PevD1 is a secreted effector protein of the plant-pathogenic fungus Verticillium dahliae. The site considered here is a patch of beta strands and adjoining loops, and the binder is a nanobody (VHH) of 116 residues.

Target sequence: APASPGSTGAPPDPNMYENIDIADFNVRKGEDGTIKYVNFKLSGDDADGLLCEAQNPGLPSNVITCGESKYRFALSSGKQYEFALSLYHELGLAVGFYGTGEIFTHCRAGGLGDFICQQQNPTTIVIDSLPDAPAEA

Starting nanobody: QLQLVESGGGLVQAGGSMRLSCAASGSISNLVMGWHRQAPGKQRELVAAISRGETEYDDSVKGRFTISRDNTKNTVYLQMNSLKVEDTAVYYCARIDREEFWKHYWGQGTQVTVSS

Backbone model:
């Protein structure tokens, strides 16, 4: 059965969220701050170590699909930490889980004027369809 | 803002057929569109959804209902066959925005009543 969204039309379903484990998140950025590459491993209900990556994604990035999966991400600046990830899990055409979390990184010189910013801590981002989605019109 | 207007509802005998239409005020070719329904005292539920390359149906309507669209008329259809009394509901057309966290943009609804 599809996961229940938080808006009208949702079936009754006690499973209203998914824990997404982020591992090996890293960013290569230029000396001007331009993001050259982002990658990480995603593990959740339908993935185990799924590679998510993008060349020259921008900051904030567009929404990017992880491989040939129903998982998607967007990279943005965090409020507390430099980077945040928005994560999406499409469960059906009309329903999915999403959420945003920040990734604590440490940056070091990566050669050629670039910096490599690497995830420092195990990070879990909770995604759901409640309550951040507004009610329908 | 895309406006959605449903039509085609009404009274039908059980076992009968009915086609709902949803006219959009603009292009729907790259959108996810859906039909939902809400019976009295129940939550609104997905009936069918369509994207550029996929359709999906709730298990309760598979084999009986067909969603389709005509991008040149900016219209989405729901063909309902073998109607049952339990299909009685207000049917809503929706645009679903995956990048706005699956936010639904609804039409006004059209009543479908299936009599025994």
């Amino acid at each position: 059965a599809p996961a229940s969204p938080g808006s009208t039309g949702a079936p009754p379903d006690p499973n209203m969220y998914e824990n997404i484990d982020i591992a090996d998140f890293n960013v290569r950025k230029g000396e001007d701050g331009t993001i050259k590459y982002v990658n990480f491993k995603l593990s959740g209900d339908d993935a185990d170590g799924l590679l998510c990556e993008a060349q020259n994604p921008g900051l904030p990035s567009n929404v990017i699909t992880c491989g040939e999966s129903k998982y998607r991400f967007a990279l943005s600046s965090g409020k507390q930490y430099e980077f945040a990830l928005s994560l999406y899990h499409e469960l059906g055409l009309a329903v999915g889980f999403y959420g945003t979390g920040e990734i604590f990184t440490h940056c070091r010189a990566g050669g050629l004027g670039d910096f490599i910013c690497q995830q420092q801590n195990p990070t879990t981002i909770v995604i759901d369809s409640l309550p951040d989605a507004p009610a329908e019109a | 803002q895309l406006q959605l207007v449903e039509s085609g509802g009404g009274l039908v005998q059980a076992g009968g057929s009915m086609r709902l239409s949803c006219a959009a005020s603009g292009s729907i070719s790259n959108l996810v569109m859906g039909w939902h329904r809400q019976a009295p005292g129940k939550q609104r539920e997905l009936v069918a959804a369509i994207s550029r390359g996929e359709t999906e149906y709730d298990d309760s309507v598979k084999g009986r209902f067909t969603i389709s669209r005509d991008n040149t008329k900016n219209t989405v259809y729901l063909q309902m066959n073998s109607l049952k009394v339990e299909d009685t509901a207000v049917y809503y057309c929706a645009r679903i925005d995956r990048e706005e966290f699956w936010k639904h943009y609804w039409g006004q609804g059209t009543q479908v009543t299936v009599s025994s």

On the target, the strands supply R72, Y88 to E90, G92 and V95 to Y98, while the loops supply V63, L93 and A94. Numbering runs sequentially along each chain, without an antibody scheme. All structures and outcomes below came from computation, and none was measured in the lab. Each design added substitutions to the best nanobody so far, called the parent, and was compared with it.

The first design combined T55Y in CDR2 with W102Y in CDR3. The starting nanobody could not be placed reliably on PevD1, so neither old residue had assignable contacts. Predicted binding improved, and this became the parent. Y102 lay against target E90, A94, V95 and G96 and hydrogen-bonded to the backbone of G92 and V95, while Y55 only grazed target L93. That suggests a larger role for position 102, though the substitutions were not separated.

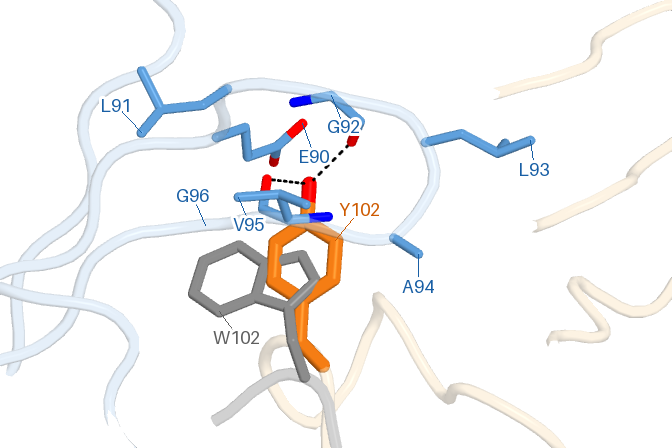
W102Y beside target E90 to G96, with the old side chain gray, the new one orange and target residues blue. The close-ups each come from a single predicted structure, whose polar contacts are dashed; only those that persist from model to model count as bonds in the text.

Next came S51D/Y102W. In CDR2, S51 rested against target L93, while Y102 made the backbone hydrogen bonds just described. The design underperformed in silico and had no dependable pose. Placing a charged aspartate beside a leucine may have been costly, but its effect cannot be separated from that of the tryptophan.

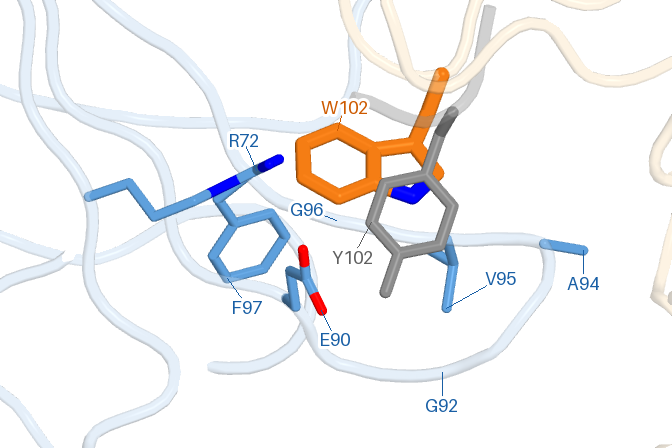
Y102W with target residues including E90, G92, V95 and G96.

A49Y/F101V changed a CDR2 alanine touching target L93 and a CDR3 phenylalanine spread across target Y88 to E90 and G96 to Y98. Predicted affinity fell, and the binding mode became uncertain. Tyrosine may have been too large for the alanine's space, or a beta-branched valine may have suited CDR3 poorly.

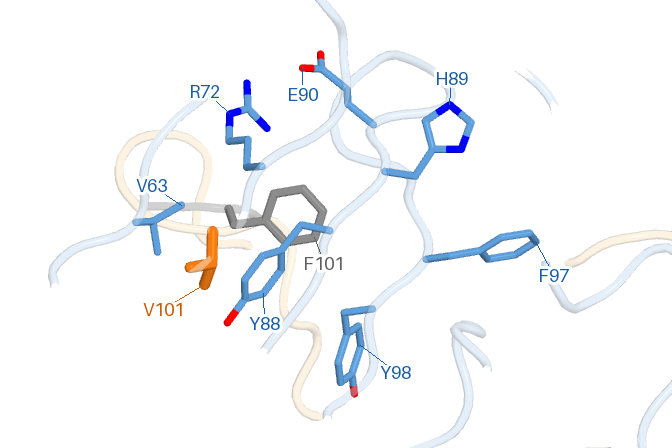
F101V near target Y88, H89, E90, F97 and Y98.

F101Y/Y102W exchanged both CDR3 aromatics, which together covered the target strands around E90 and G96. Predicted binding was essentially unchanged, so the parent stayed. In a shifted pose, Y101 met target Y88, Y98, A133 and P134, and W102 covered target Y88, E90, A94 to G96 and Y98. Binder L46, E56 and D58 picked up contacts near the target's N-terminus, but E56 lost its hydrogen bond to the backbone of target A94. These changes may have roughly cancelled.

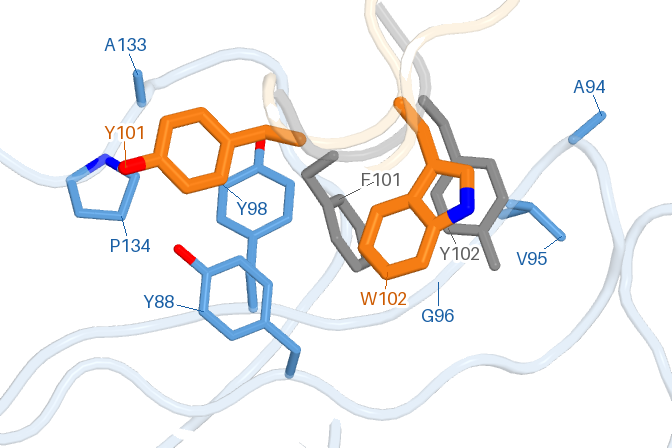
F101Y/Y102W near target Y88, V95, Y98 and P134, with the parent overlaid on the new pose.

V32M/A49L enlarged two side chains, in CDR1 and CDR2, that both touched target L93. The calculation disfavored the pair and gave no reliable placement. Methionine and leucine are chemically good partners for a leucine, so size or shape is the likelier problem.

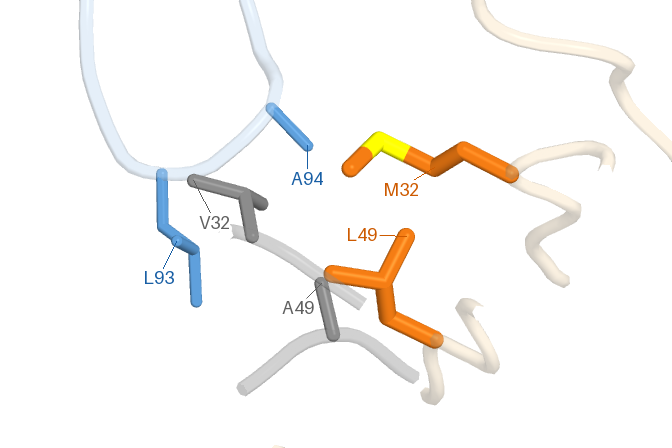
V32M/A49L beside target L93 and A94.

V32W/E56V again replaced the valine next to target L93, along with a CDR2 glutamate that leaned on target G92 and L93 and hydrogen-bonded to the backbone of L93 and A94. The result was a predicted loss, with no clear pose. Tryptophan may have crowded the loop, and a valine side chain offers no hydrogen-bonding group.

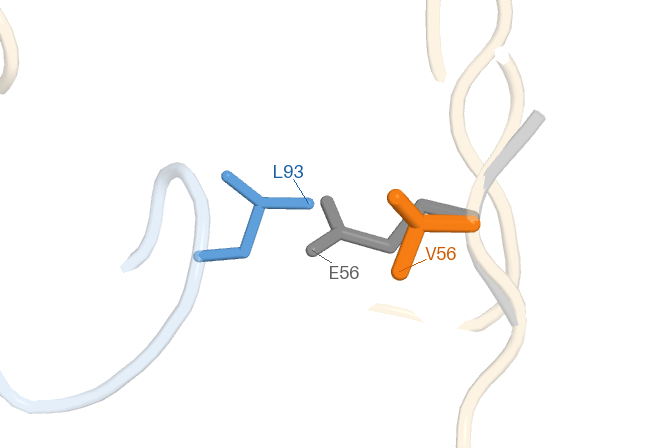
E56V near target L93, with the parent superimposed on the new pose.

V32M/E56G altered the same two contacts with the target's L93 loop. Predicted binding was reduced, and the complex was poorly defined. Glycine removes the side chain altogether, which plausibly loosened the hold on the loop, although the methionine could also have been responsible.

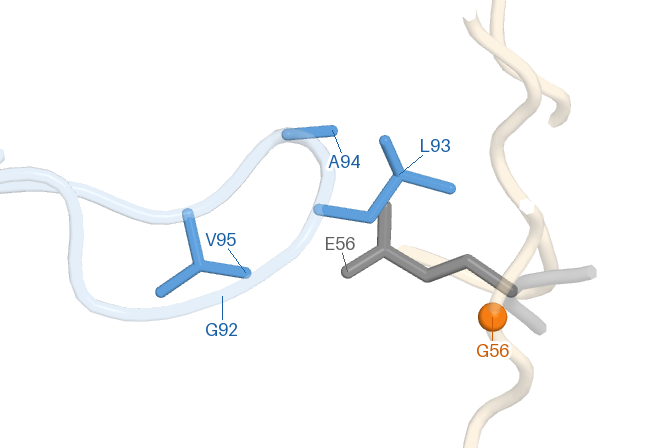
E56G alongside target G92, L93, A94 and V95.

In V32I/R98E, the valine against target L93 grew by one carbon, and the CDR3 arginine that formed a salt bridge with target E90 had its charge reversed. This design underperformed in silico, leaving no trustworthy contacts to inspect. Repulsion between the new glutamate and target E90 is a reasonable guess at the cause.

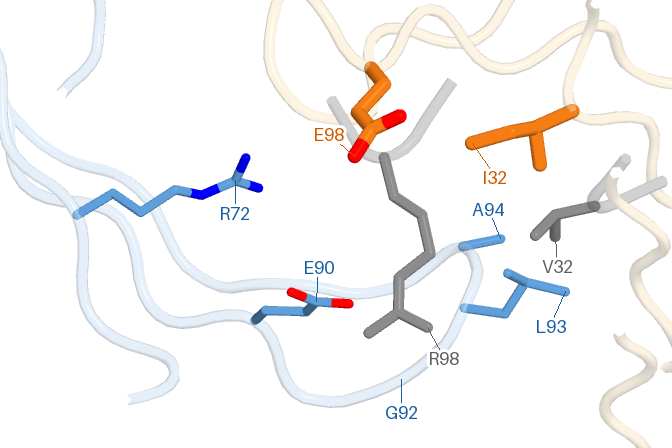
V32I/R98E with target R72, E90 and G92 to A94.

F101S/Y102V replaced both rings lying on the target strands around E90 and G96 with small side chains. Predicted affinity dropped, and no convincing pose emerged. With neither position aromatic, CDR3 probably had too little surface to lay over the strands.

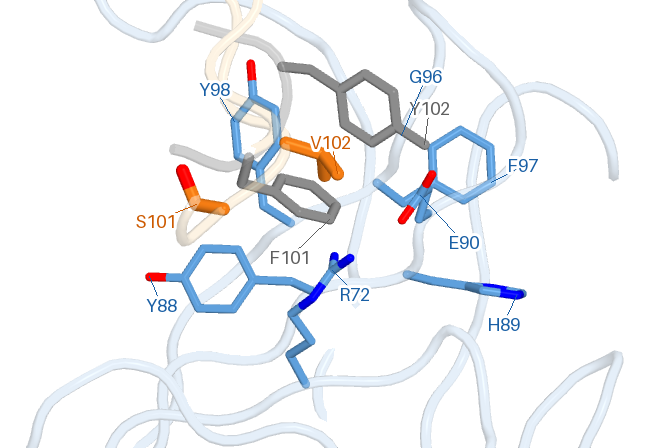
F101S/Y102V near target Y88 to E90 and G96 to Y98.

F101L/Y102F put leucine in place of the ring touching target Y88 and Y98, and removed the hydroxyl from the tyrosine bonded to the backbone of target G92 and V95. The calculation disfavored it and could not settle on a binding mode. Phenylalanine has neither tyrosine's polar tip nor tryptophan's breadth, which may matter here, but the leucine's share is unknown.

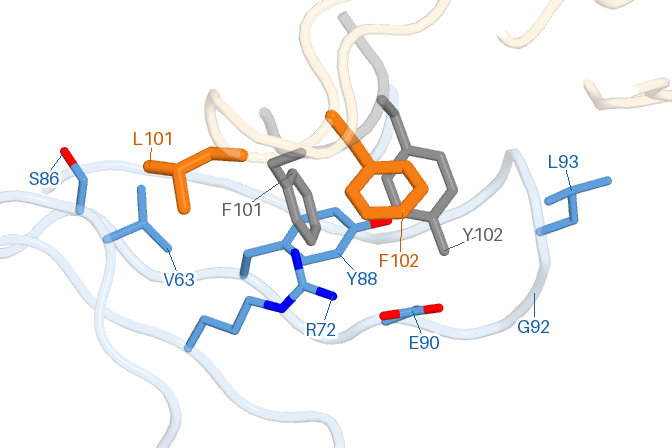
F101L/Y102F with target residues including Y88, E90, G92 and L93.

A49L/S51F put larger hydrophobic groups at two small CDR2 residues bordering target L93. Predicted binding declined, with the nanobody's position left uncertain. The target leucine probably needs the room that alanine and serine leave for it.

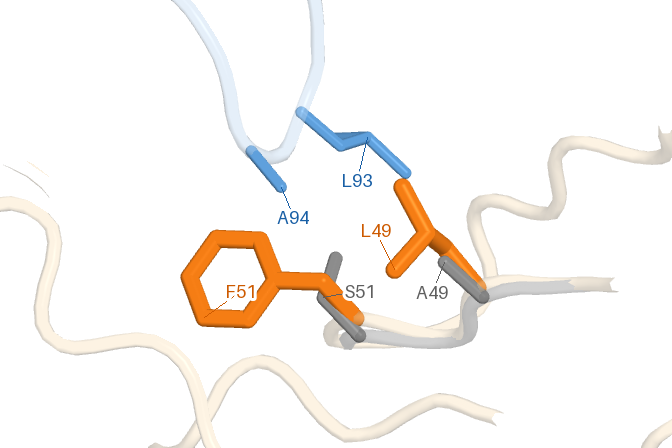
A49L/S51F near target L93 and A94, with the parent laid over the new pose.

S51I/Y55I placed isoleucines where the serine pressed on target L93 and the tyrosine merely brushed it. This was a predicted loss, again without a reliable pose. Since position 55 made so little contact, crowding at position 51 seems the more likely explanation.

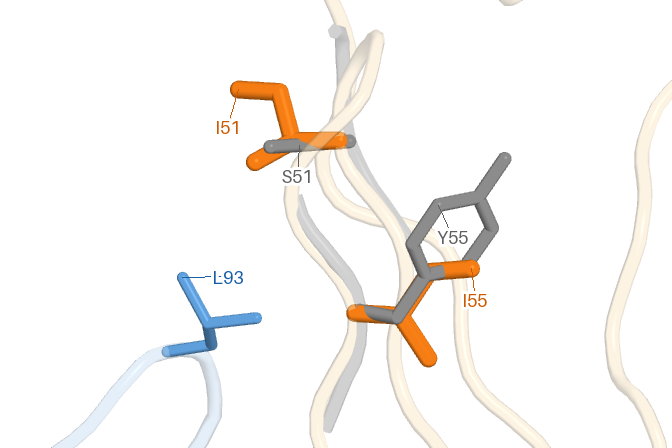
S51I/Y55I beside target L93, with the parent overlaid on the new pose.

F101G/Y102W removed the ring that spanned target Y88 and Y98 and enlarged its neighbor over target E90 and A94 to G96. Predicted affinity rose sharply, making this the new parent. The pose shifted, and G101 hardly touched the target, while W102 covered target Y88, E90, A94 to G96 and Y98. Binder E99 gained contact with target V63 and a backbone hydrogen bond to target Y88.

The same tryptophan had brought no gain next to Y101, so glycine made the difference between those two designs. Its small size or backbone flexibility may have let CDR3 settle with one broad ring on the strands.

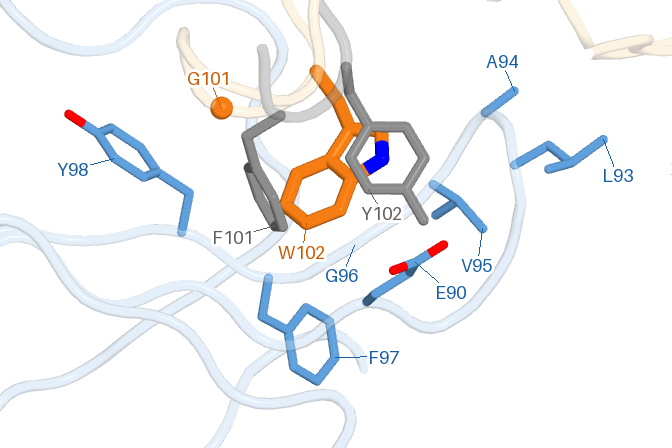
F101G/Y102W with target E90 and L93 to Y98.

From this parent, V32R/W102V changed the valine beside target L93 and the tryptophan stretching from target Y88 to Y98. Predicted binding was greatly reduced, and the nanobody could no longer be placed with confidence. Valine cannot cover the area of an indole ring, and arginine is a long, charged neighbor for a leucine, so both may have contributed.

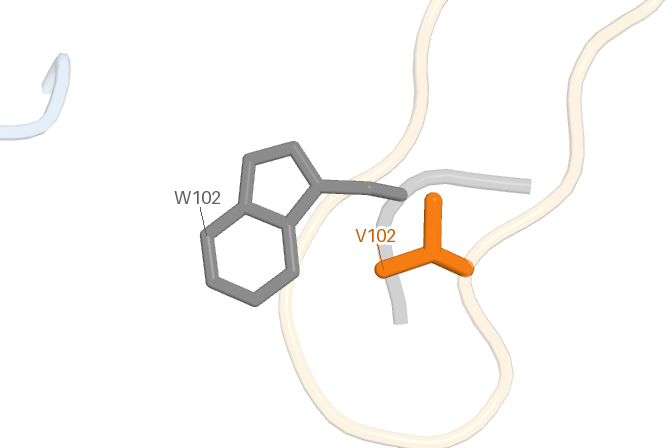
W102V with the parent overlaid on the new pose and no target residue near enough to draw.

A49V/R98W replaced the alanine touching target L93 and the arginine paired with target E90. The design underperformed in silico, though it kept a defined pose. V49 touched target L93 and A94, and W98 lay against target V63, R72 and Y88. Binder H36 and L46 also reached target G9. However, the salt bridge was gone, W102 lost contact with target Y98, and binder E100 came close to the like-charged target D132. Those costs apparently outweighed the added packing.

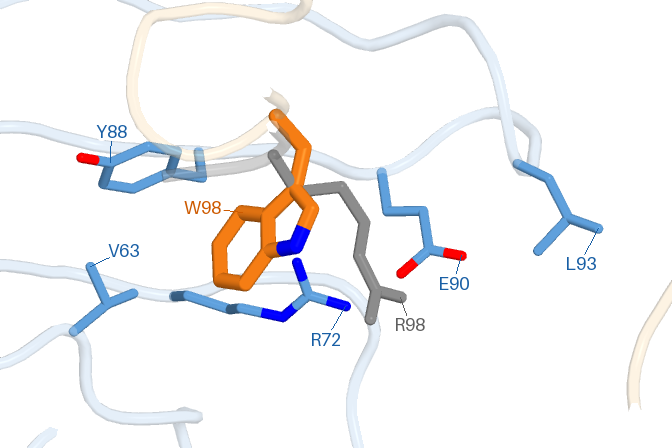
R98W among target V63, R72, Y88, E90 and L93.

E56Y/E99V exchanged two glutamates. E56 lay against target G92 and L93 and bonded to the L93 backbone, while E99 touched target V63 and bonded through its own backbone to target Y88. A large predicted loss followed, with no dependable pose. Tyrosine may have fitted poorly against the L93 loop, and valine may have disturbed the shape of CDR3.

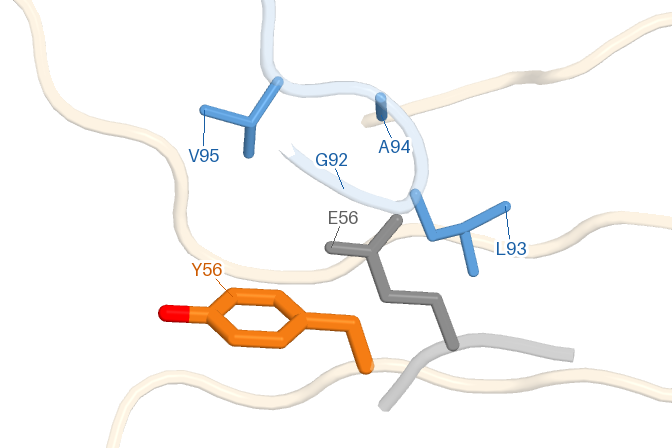
E56Y beside target G92 to V95.

V32Y/E56Y introduced tyrosines at two positions that contacted target L93, leaving E99 in place. The calculation strongly disfavored it, and the binding mode was unresolved. Two extra rings probably overfilled the space around the loop, consistent with the earlier enlargements there.

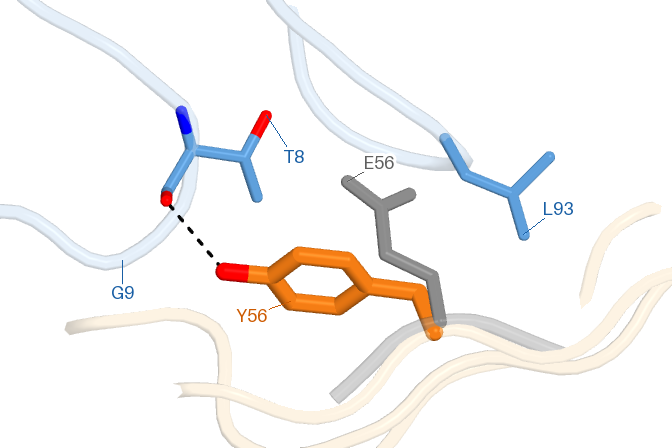
E56Y with target T8, G9 and L93, the parent superimposed on the new pose.

Y55T/E99D restored threonine where tyrosine skimmed target L93, and shortened the acidic residue that contacted target V63 and Y88. It outperformed the parent in silico and was kept. The pose shifted, and D99 retained both contacts while adding a salt bridge to target R72. T55 still made only glancing contact with target L93. The shorter side chain may have positioned its carboxylate better, although a contribution from Y55T cannot be excluded.

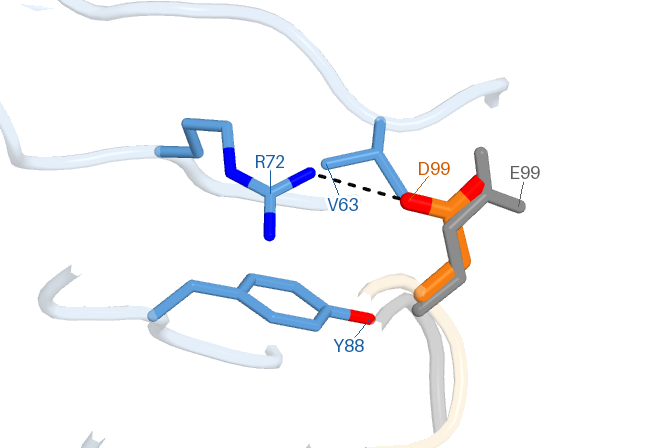
E99D with target V63, R72 and Y88.

That last design was the best overall, with predicted binding far better than the start and a moderately confident modelled interface. Positions 55 and 102 had returned to their original residues, so the net change was just E99D/F101G.

Final nanobody: QLQLVESGGGLVQAGGSMRLSCAASGSISNLVMGWHRQAPGKQRELVAAISRGETEYDDSVKGRFTISRDNTKNTVYLQMNSLKVEDTAVYYCARIDRDEGWKHYWGQGTQVTVSS

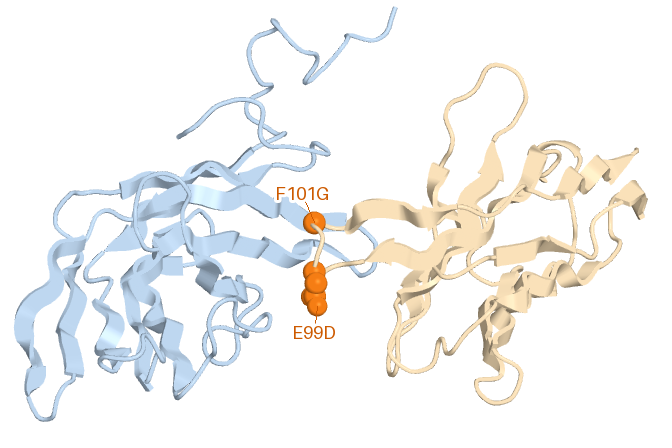
The final complex, with the target pale blue, the binder pale orange and side chains that differ from the start as orange spheres.

The predictions favor a binder that leaves room for the target's L93 loop. Binder V32, A49 and S51 surround that leucine with compact side chains, helped by E54, while E56 hydrogen-bonds to its backbone and binder L46 and I96 touch target A94. Every design that enlarged position 32, 49 or 51, or replaced E56, was disfavored, although all carried two substitutions. Added bulk or charge at those three compact positions looks best avoided.

Over the strands, the predictions favor a broad aromatic at binder position 102, best as tryptophan with glycine at 101, covering target Y88 to E90 and A94 to Y98. Both designs with valine at 102 fared worse than their parents. Beside this patch, the calculations favor complementary charges: binder R98 paired with target E90, despite also lying near target R72, and a short acidic side chain at binder position 99 paired with that arginine.